# A minibinder against the TusC homolog of Haemophilus influenzae

The starting design is a 65-residue minibinder whose three helices lie against a largely helical surface of its target, the TusC homolog from Haemophilus influenzae. All structures and binding outcomes here are computed predictions, not measurements.

Target sequence: MKIAFLFRTSPHGTSISREGLDAILAATAFCEPNDIGIFFIDDGVLNLIDNQQPEIIQQKDFIRTFKLLDLYDVEQRFICTASLQKFKLDNRELILSCEKIDRSLLLEKLNQAGKLFTF

Starting binder: SLKYRFMSSKEFRGVLRALRGLYTELADFYNDNPGDLAEARRLKDAIQEQQRVALAKAFETWLSN

Backbone model:
């Protein structure tokens, strides 16, 4: 894995998560999709939850844009099980499929990445 | 390797902001036209070519930091 993108903050009230998503999509022009890994930990797990608040247009655009990762073949996606459990989301349907892994394994994978970007 | 911020390059962020509109339009097409995957892929490929040209210099600078 050459590049890891780590989401650790909530999408609500900020554009940081959208900036991270745009950066992933741009990176596909210079890396094979299999060289990219996407990771969700702590408050970052909220990026994959559709809360259906239509008055928040940025959230709608963000969720719809996140679904492009399937079109771009960026399939190495990992989410922390303990973080989901903290928010009582462990049985919640995610807007994108992710491999659910322990926090320790997630951090181990991040440590092996050639480049790490956090959001 | 511990803490990189993707937002370190002013040039790179400016290019990404210009591309955001294209990603939004593609996302709208992809989500609103699930039966037309061939067109969604064609649009994606066109955007990736624009990305490659627009980002070549900025992305190299970003990765080398």
């Amino acid at each position: 894995m050459k590049i890891a993108f780590l989401f650790r903050t909530s999408p609500h009230g900020t554009s940081i998560s959208r900036e991270g998503l745009d950066a992933i999509l741009a990176a596909t022009a210079f890396c094979e999709p299999n060289d990219i890994g996407i990771f969700f930990i702590d408050d970052g797990v909220l990026n994959l939850i559709d809360n259906q608040q239509p008055e928040i247009i940025q959230q709608k655009d963000f969720i719809r844009t996140f679904k492009l990762l399937d079109l771009y073949d960026v399939e190495q996606r990992f989410i922390c099980t303990a973080s989901l459990q903290k928010f009582k989301l462990d049985n919640r349907e995610l807007i994108l499929s992710c491999e659910k892994i322990d926090r320790s394994l997630l951090l181990e994978k991040l440590n092996q990445a050639g480049k790490l970007f956090t959001f | 390797s511990l803490k990189y911020r993707f937002m370190s390059s002013k040039e790179f962020r400016g290019v990404l902001r210009a591309l955001r509109g294209l990603y939004t339009e593609l996302a709208d097409f992809y989500n609103d036209n699930p039966g037309d995957l061939a067109e969604a892929r064609r649009l994606k490929d066109a955007i990736q070519e624009q990305q490659r040209v627009a980002l070549a210099k900025a992305f190299e600078t970003w990765l080398s930091n």

Binder helix 2 supplies much of the interface. Its L26, A27 and Y30 gather around target L68, its D28 and D32 form salt bridges with target R64, and its R20 sits beside target R18 and D22. Helix 3 runs from target L71 and Y72 past target F30, while helix 1 meets the target's C-terminal residues.

Each variant is made from, and compared with, the parent sequence, meaning the best design so far. Residues belong to the binder unless marked as the target's.

## The face opposite target R18 to A26

When Y23->L is introduced into the starting design, predicted binding improves. The tyrosine, in helix 2, rests on target D22 and L25 and hydrogen-bonds to the backbone of target A26. Leucine keeps only the contact with target L25, while L2 picks up target L107 and L110 elsewhere. Since a hydrogen bond is given up, a reasonable inference is that a smaller side chain fits here better than an aromatic ring. L23 is carried forward.

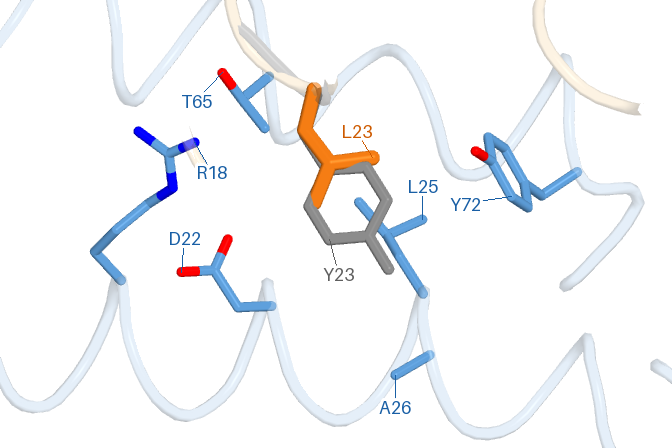
Y23->L near target D22, L25 and A26, with the old side chain in gray, the new one in orange and target residues in blue. Each close-up shows one of several predicted models, with close polar atoms joined by dashes; the description keeps to bonds found in a majority of the models.

The R20->S + W62->F variant, set against the parent sequence, is predicted to be an equivalent binder. R20 has mixed surroundings: it forms a salt bridge with target D22 but lies against the positive target R18. Serine trades both attraction and repulsion for hydrogen bonds to the same two residues. In helix 3, F62 keeps the tryptophan's contact with target F117 but no longer reaches target F5. Neither change is kept.

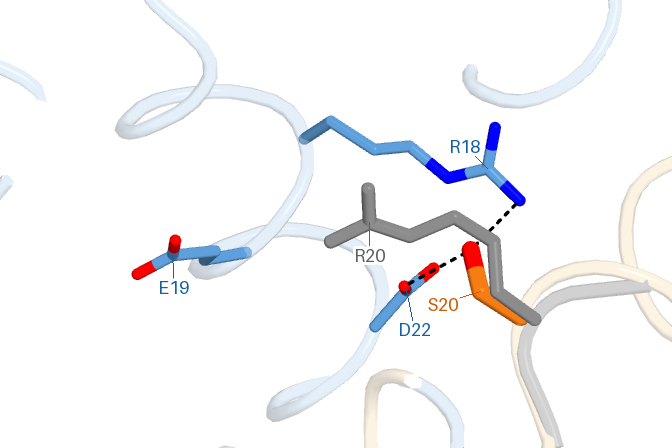
R20->S beside target R18, E19 and D22.

With L16->V + R20->A + R52->K, the binder is expected to hold the target less tightly than the parent sequence does. Valine touches target D22 where leucine lay on target A23, and alanine loses the salt bridge to target D22 without offering a hydroxyl in exchange. In helix 3, lysine merely leans on target A29, whereas arginine bonded to its backbone and touched target F30. Any of these losses could matter, and the parent sequence stands.

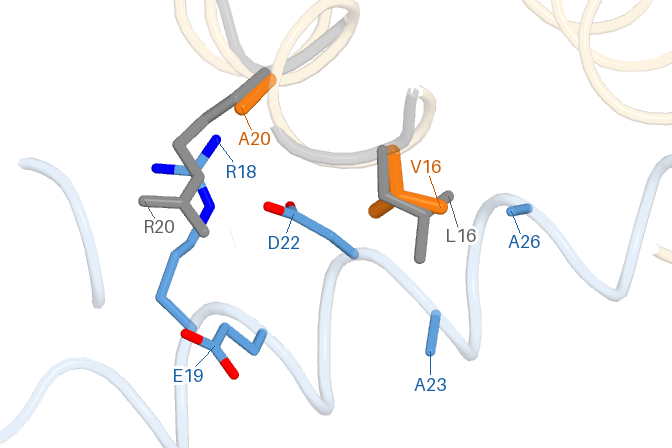
R20->A and L16->V with target R18, D22 and A23.

The predicted effect of R20->P + N31->L + Q51->H is that binding gets neither stronger nor weaker. Proline gives up the salt bridge and is left with a backbone hydrogen bond to target R18. L31 exchanges a bond to the backbone of target R64 for packing along target R64 and K67, whose long side chains offer nonpolar surface. H51 sits on target A26 much as glutamine does. The variant is set aside.

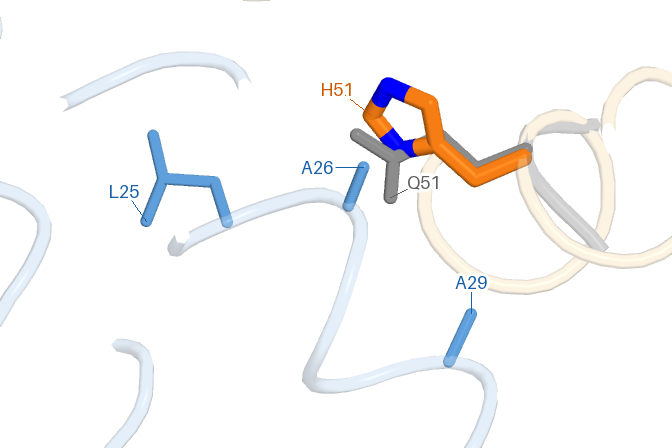
Q51->H near target L25, A26 and A29.

## Helix 3 and the loop before it

When A38->P is introduced, modelled binding holds steady. Neither residue makes a lasting contact with the target. Proline often disrupts helices, but this position lies near the start of helix 3, where its ring is probably easier to accommodate. Alanine stays.

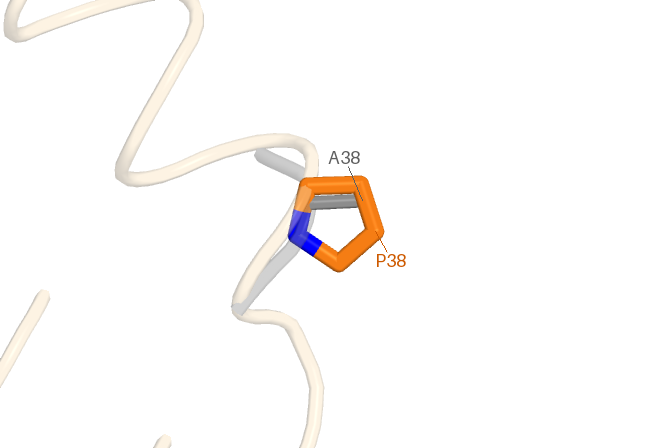
A38->P, with no target residue close enough to be drawn.

The A40->L variant is predicted to match the parent sequence. Alanine already touches target L71, and leucine meets that same residue without finding another partner. There appears to be room for more hydrocarbon here but no reward for it, and A40 remains.

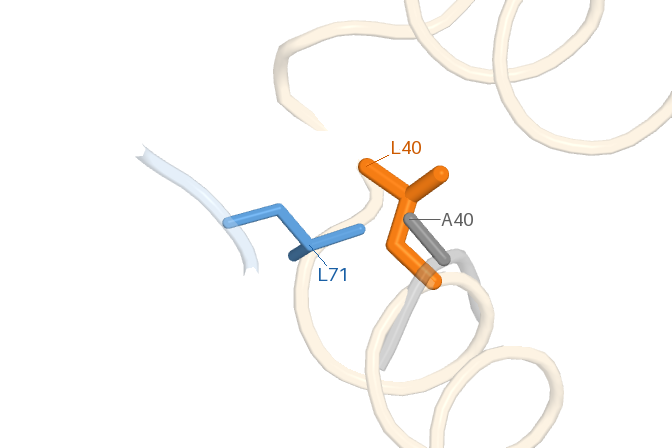
A40->L against target L71.

The N33->H + I47->V + Q51->H variant is computed to bind more tightly than the parent sequence. Loop position 33 has no stable target contact before or after, position 47 only grazes target Y72 with either side chain, and position 51 stays on target A26. These contacts do not explain the gain. H51 has also appeared in a neutral combination, and no single change can take the credit. All three are carried forward.

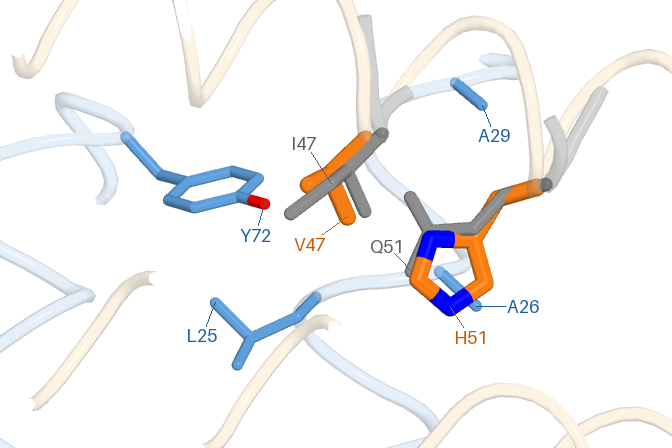
Q51->H and I47->V with target L25, A26, A29 and Y72.

## Around target R64, T65 and L68

The predicted effect of L2->Y + A27->E is that binding gets weaker. A27 points its methyl group at target R64, T65 and L68. Glutamate keeps these neighbours and adds a salt bridge to target R18 and a hydrogen bond to target T65. Y2 settles on target R8 and T118, where leucine only brushed the latter. However, Y30 loses target K67 and Q48 loses target Y72. A larger, charged residue at position 27 may disturb nearby packing and be costly to strip of water, though its effect cannot be separated from that of Y2. Both changes are dropped.

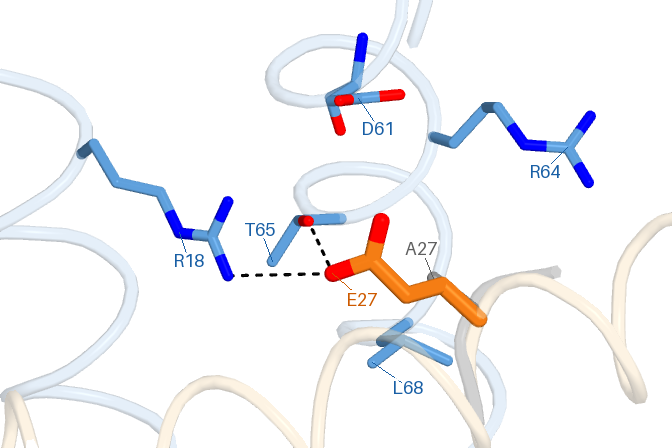
A27->E among target R18, R64, T65 and L68.

When A27->Y + D32->Y + K44->L is introduced, predicted binding declines sharply. In the parent sequence, A27 fits against the target helix, D32 pairs with target R64, and K44 lies across target L71 and Y72. The variant cannot be placed reliably on the target, so its new contacts are unknown. Crowding at position 27 and removal of the acid at position 32 are both plausible causes. The parent sequence is retained.

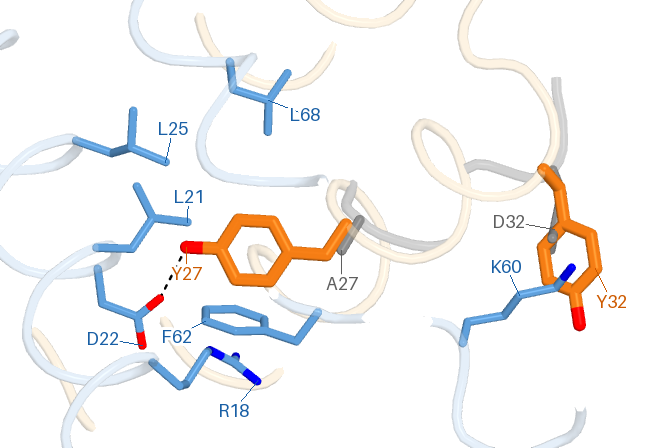
A27->Y and D32->Y, with the old binder laid onto the new pose, near target R18, D22, L25 and L68.

## Helix 1 and the polar patch at target R18

The R20->S variant, set against the parent sequence, is an equivalent binder in the prediction. Serine again replaces the salt bridge to target D22, and the like-charge contact with target R18, by hydrogen bonds to both. Seen now in isolation, the trade appears even, and it is not adopted on its own.

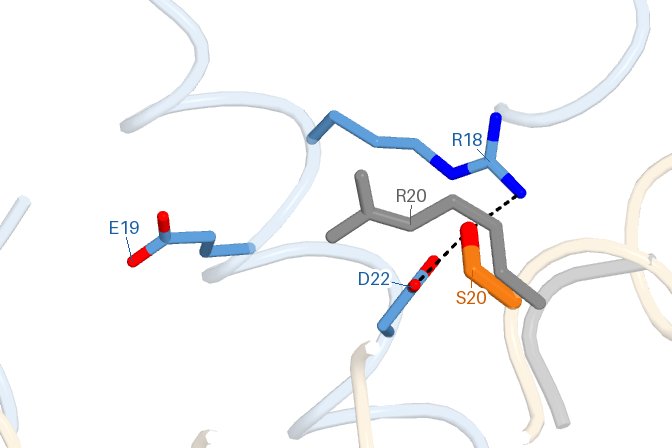
R20->S with target R18, E19 and D22.

With S8->E + R20->S, the binder is predicted to hold the target more tightly than the parent sequence does. S8 has no regular partner, whereas E8 forms a salt bridge with target K115. S20 bonds to target R18 and D22 as before. The binder also shifts, bringing K3 and M7 onto target F30 and Y4 onto target I3. Because R20->S alone is neutral in the same parent sequence, the gain points to E8, at least alongside S20. Its charge pair may anchor helix 1 in the new position. Both changes are carried forward.

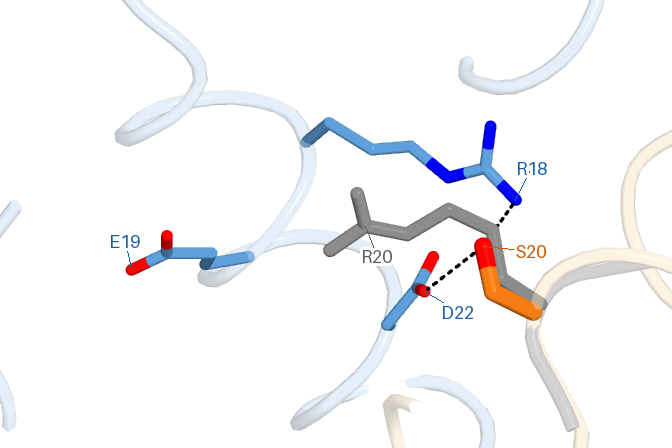
R20->S facing target R18, E19 and D22.

T24->Q is expected to leave binding neither stronger nor weaker. Threonine hydrogen-bonds to target R18. The longer glutamine keeps that bond, adds another to target T65 and touches target D61. The cost of ordering a flexible polar side chain may cancel these additions, and T24 stays.

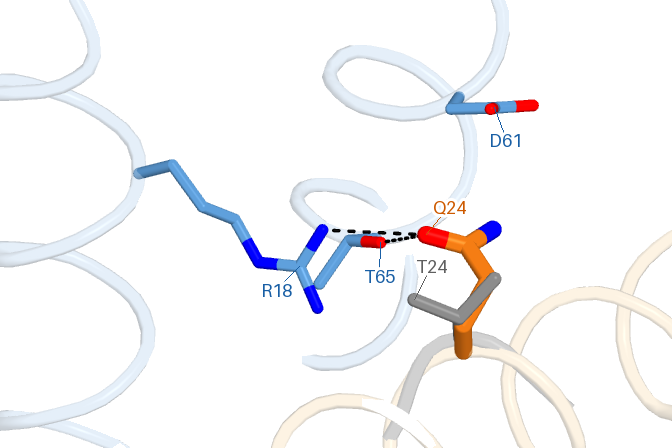
T24->Q among target R18, D61 and T65.

## The surface around target F30

When K3->I + Y4->L + R41->K is introduced, computed binding holds steady. Position 3 still rests on target F30, position 4 still meets target I3 and K115, and position 41 remains at the fringe of target L71. The two helix 1 sites seem to need only some nonpolar surface, which a lysine stem or tyrosine ring also provides. None of the changes is kept.

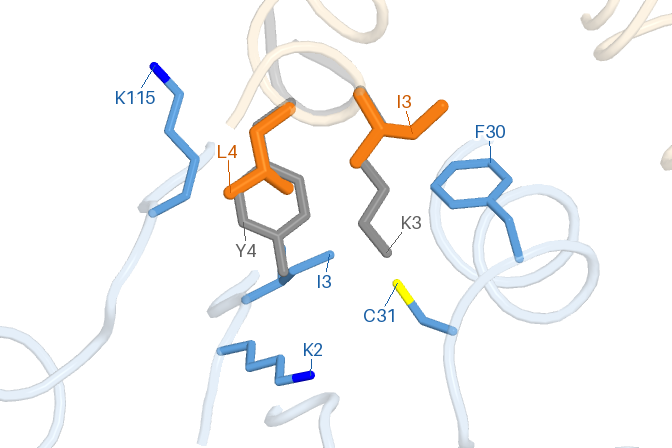
Y4->L and K3->I near target I3, F30 and K115.

The M7->I + L16->Y variant is modelled as equivalent to the parent sequence. Methionine reaches into an aromatic cluster of target F5, F30 and F117, and the shorter isoleucine retains the latter two. Y16 preserves leucine's contacts with target D22 and A23 and adds packing and a hydrogen bond with target E19. Both changes may be harmless, or a loss may offset a gain. The parent sequence stands.

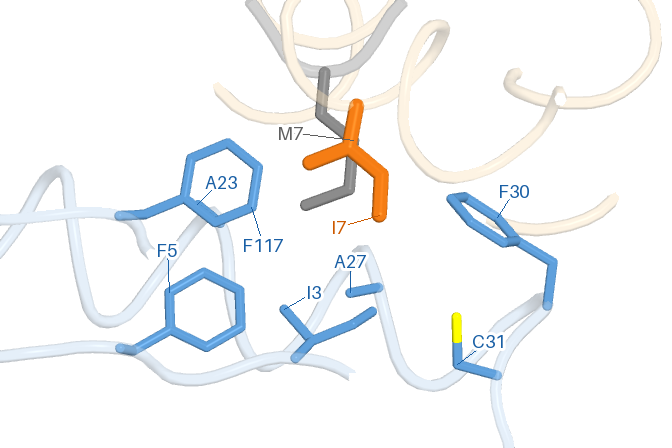
M7->I beside target F5, F30 and F117.

The N31->Y + L55->E variant is expected to bind about as tightly as the parent sequence. Like leucine earlier, Y31 lies along target R64 and K67 and gives up the bond to the target backbone. E55 keeps leucine's contacts with target A26 and F30, perhaps using its methylene groups while the charge stays in water. Neither change is adopted.

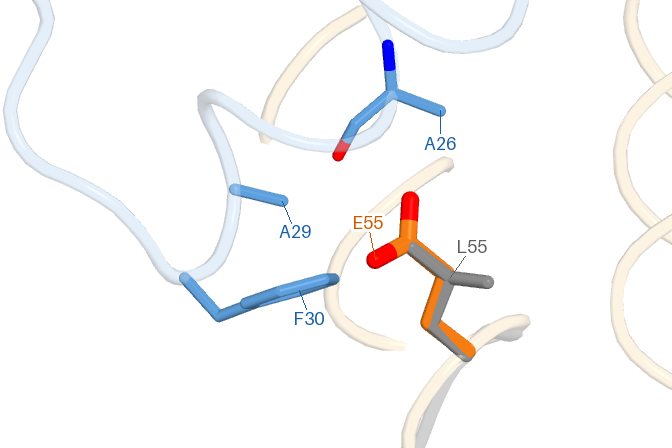
L55->E against target A26, A29 and F30.

## Along helix 2

The predicted effect of L23->N + Y30->D is that binding stays about the same. Leucine now touches target D22 and L25, and asparagine hydrogen-bonds to the first while resting on the second. This fits the idea that modest size matters more than hydrophobicity at position 23. D30 loses most of the tyrosine's packing on target K67, L68 and L71, so that ring appears dispensable, at least in this pairing. L23 and Y30 remain.

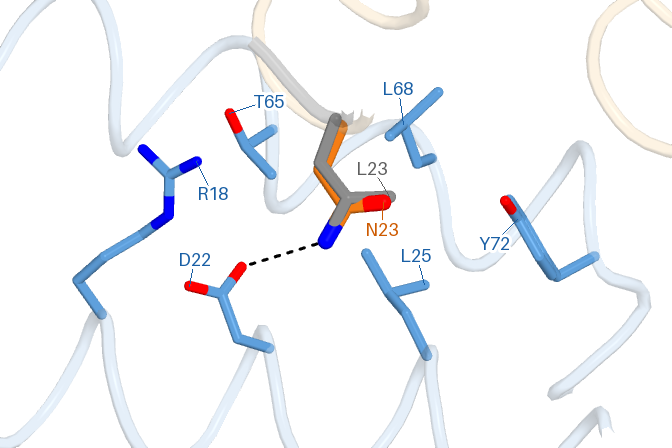
L23->N near target R18, D22, L25 and L68.

When S20->K is introduced, predicted binding holds steady. Lysine loses serine's side-chain bonds to target R18 and D22. It keeps the backbone bond to target R18 and lies against that residue despite their like charges. Position 20 seems to accept quite different side chains, and serine stays.

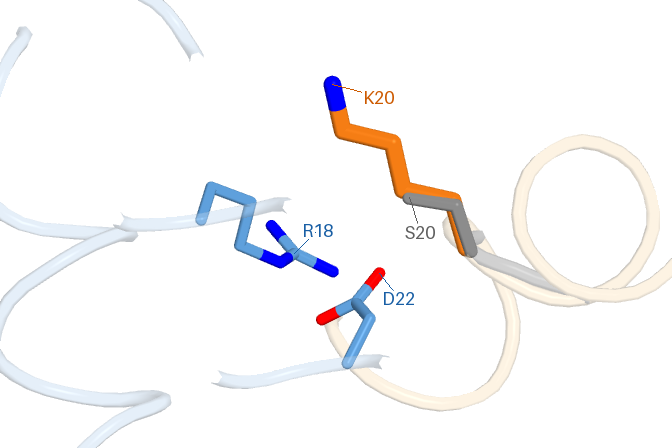
S20->K beside target R18 and D22.

The M7->V + S20->Y + D28->Y variant, set against the parent sequence, is predicted to be a far weaker binder. Valine reaches only target F117, losing target F5 and F30. Y20 bonds to and lies on target R18 but leaves target D22. Y28 replaces the salt bridge to target R64 with packing there and a hydrogen bond to target D61. Meanwhile, K3 loses target F30, and Y4 loses target I3 and K115. Displacement of helix 1 and the missing charge pair could both contribute, but the three changes cannot be separated. None is kept.

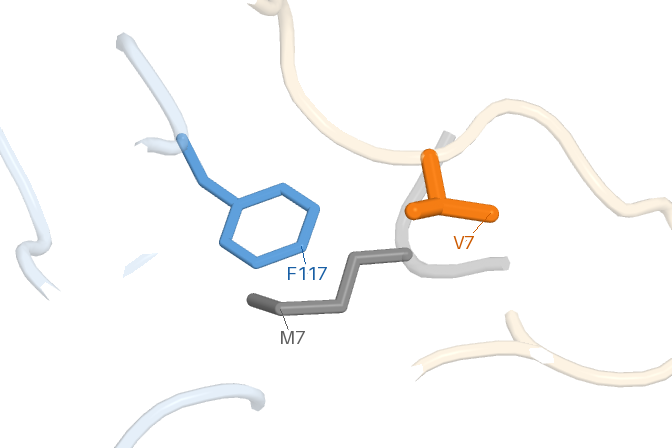
M7->V near target F117, with the old binder laid onto the new pose.

## The whole interface

The best design carries S8->E + R20->S + Y23->L + N33->H + I47->V + Q51->H. It is predicted to bind far better than the starting design, and its interface is modelled with confidence.

Final binder: SLKYRFMESKEFRGVLRALSGLLTELADFYNDHPGDLAEARRLKDAVQEQHRVALAKAFETWLSN

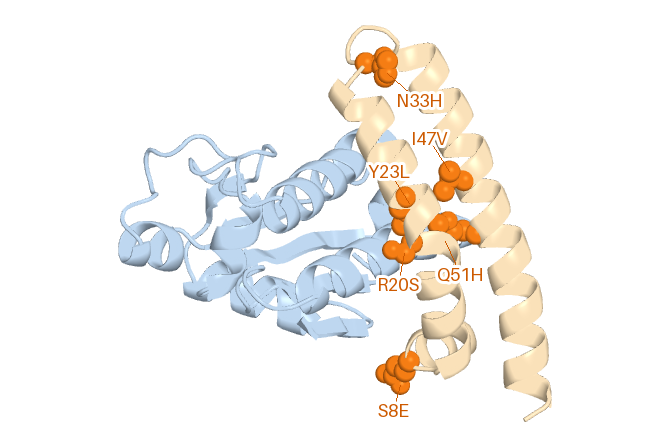
The final complex, with the target in pale blue, the binder in pale orange and side chains that differ from the start as orange spheres.

The predictions most clearly favor a medium-sized residue such as leucine over tyrosine at position 23, against target L25, and glutamate at position 8, opposite target K115. With less certainty, because the evidence comes from combined changes, they favor a small residue at 27, acids at 28 and 32 for target R64, methionine or isoleucine at 7 to reach target F30, and a side chain at 16 long enough to cover target A23. H33, V47 and H51 are favored as a group.

L26 on target L68, L71 and Y72, F12 on target A23, A26 and F30, and Q48 bonded to target T28 also carry the modelled interface, though no variant tests them. Positions 3, 4, 20, 24, 31, 40 and 55 accept some variety. The combinations to avoid are those that put bulk at 27, replace the acids facing target R64 with aromatic rings, or shorten 7 or 16 to valine, even when they create new contacts elsewhere.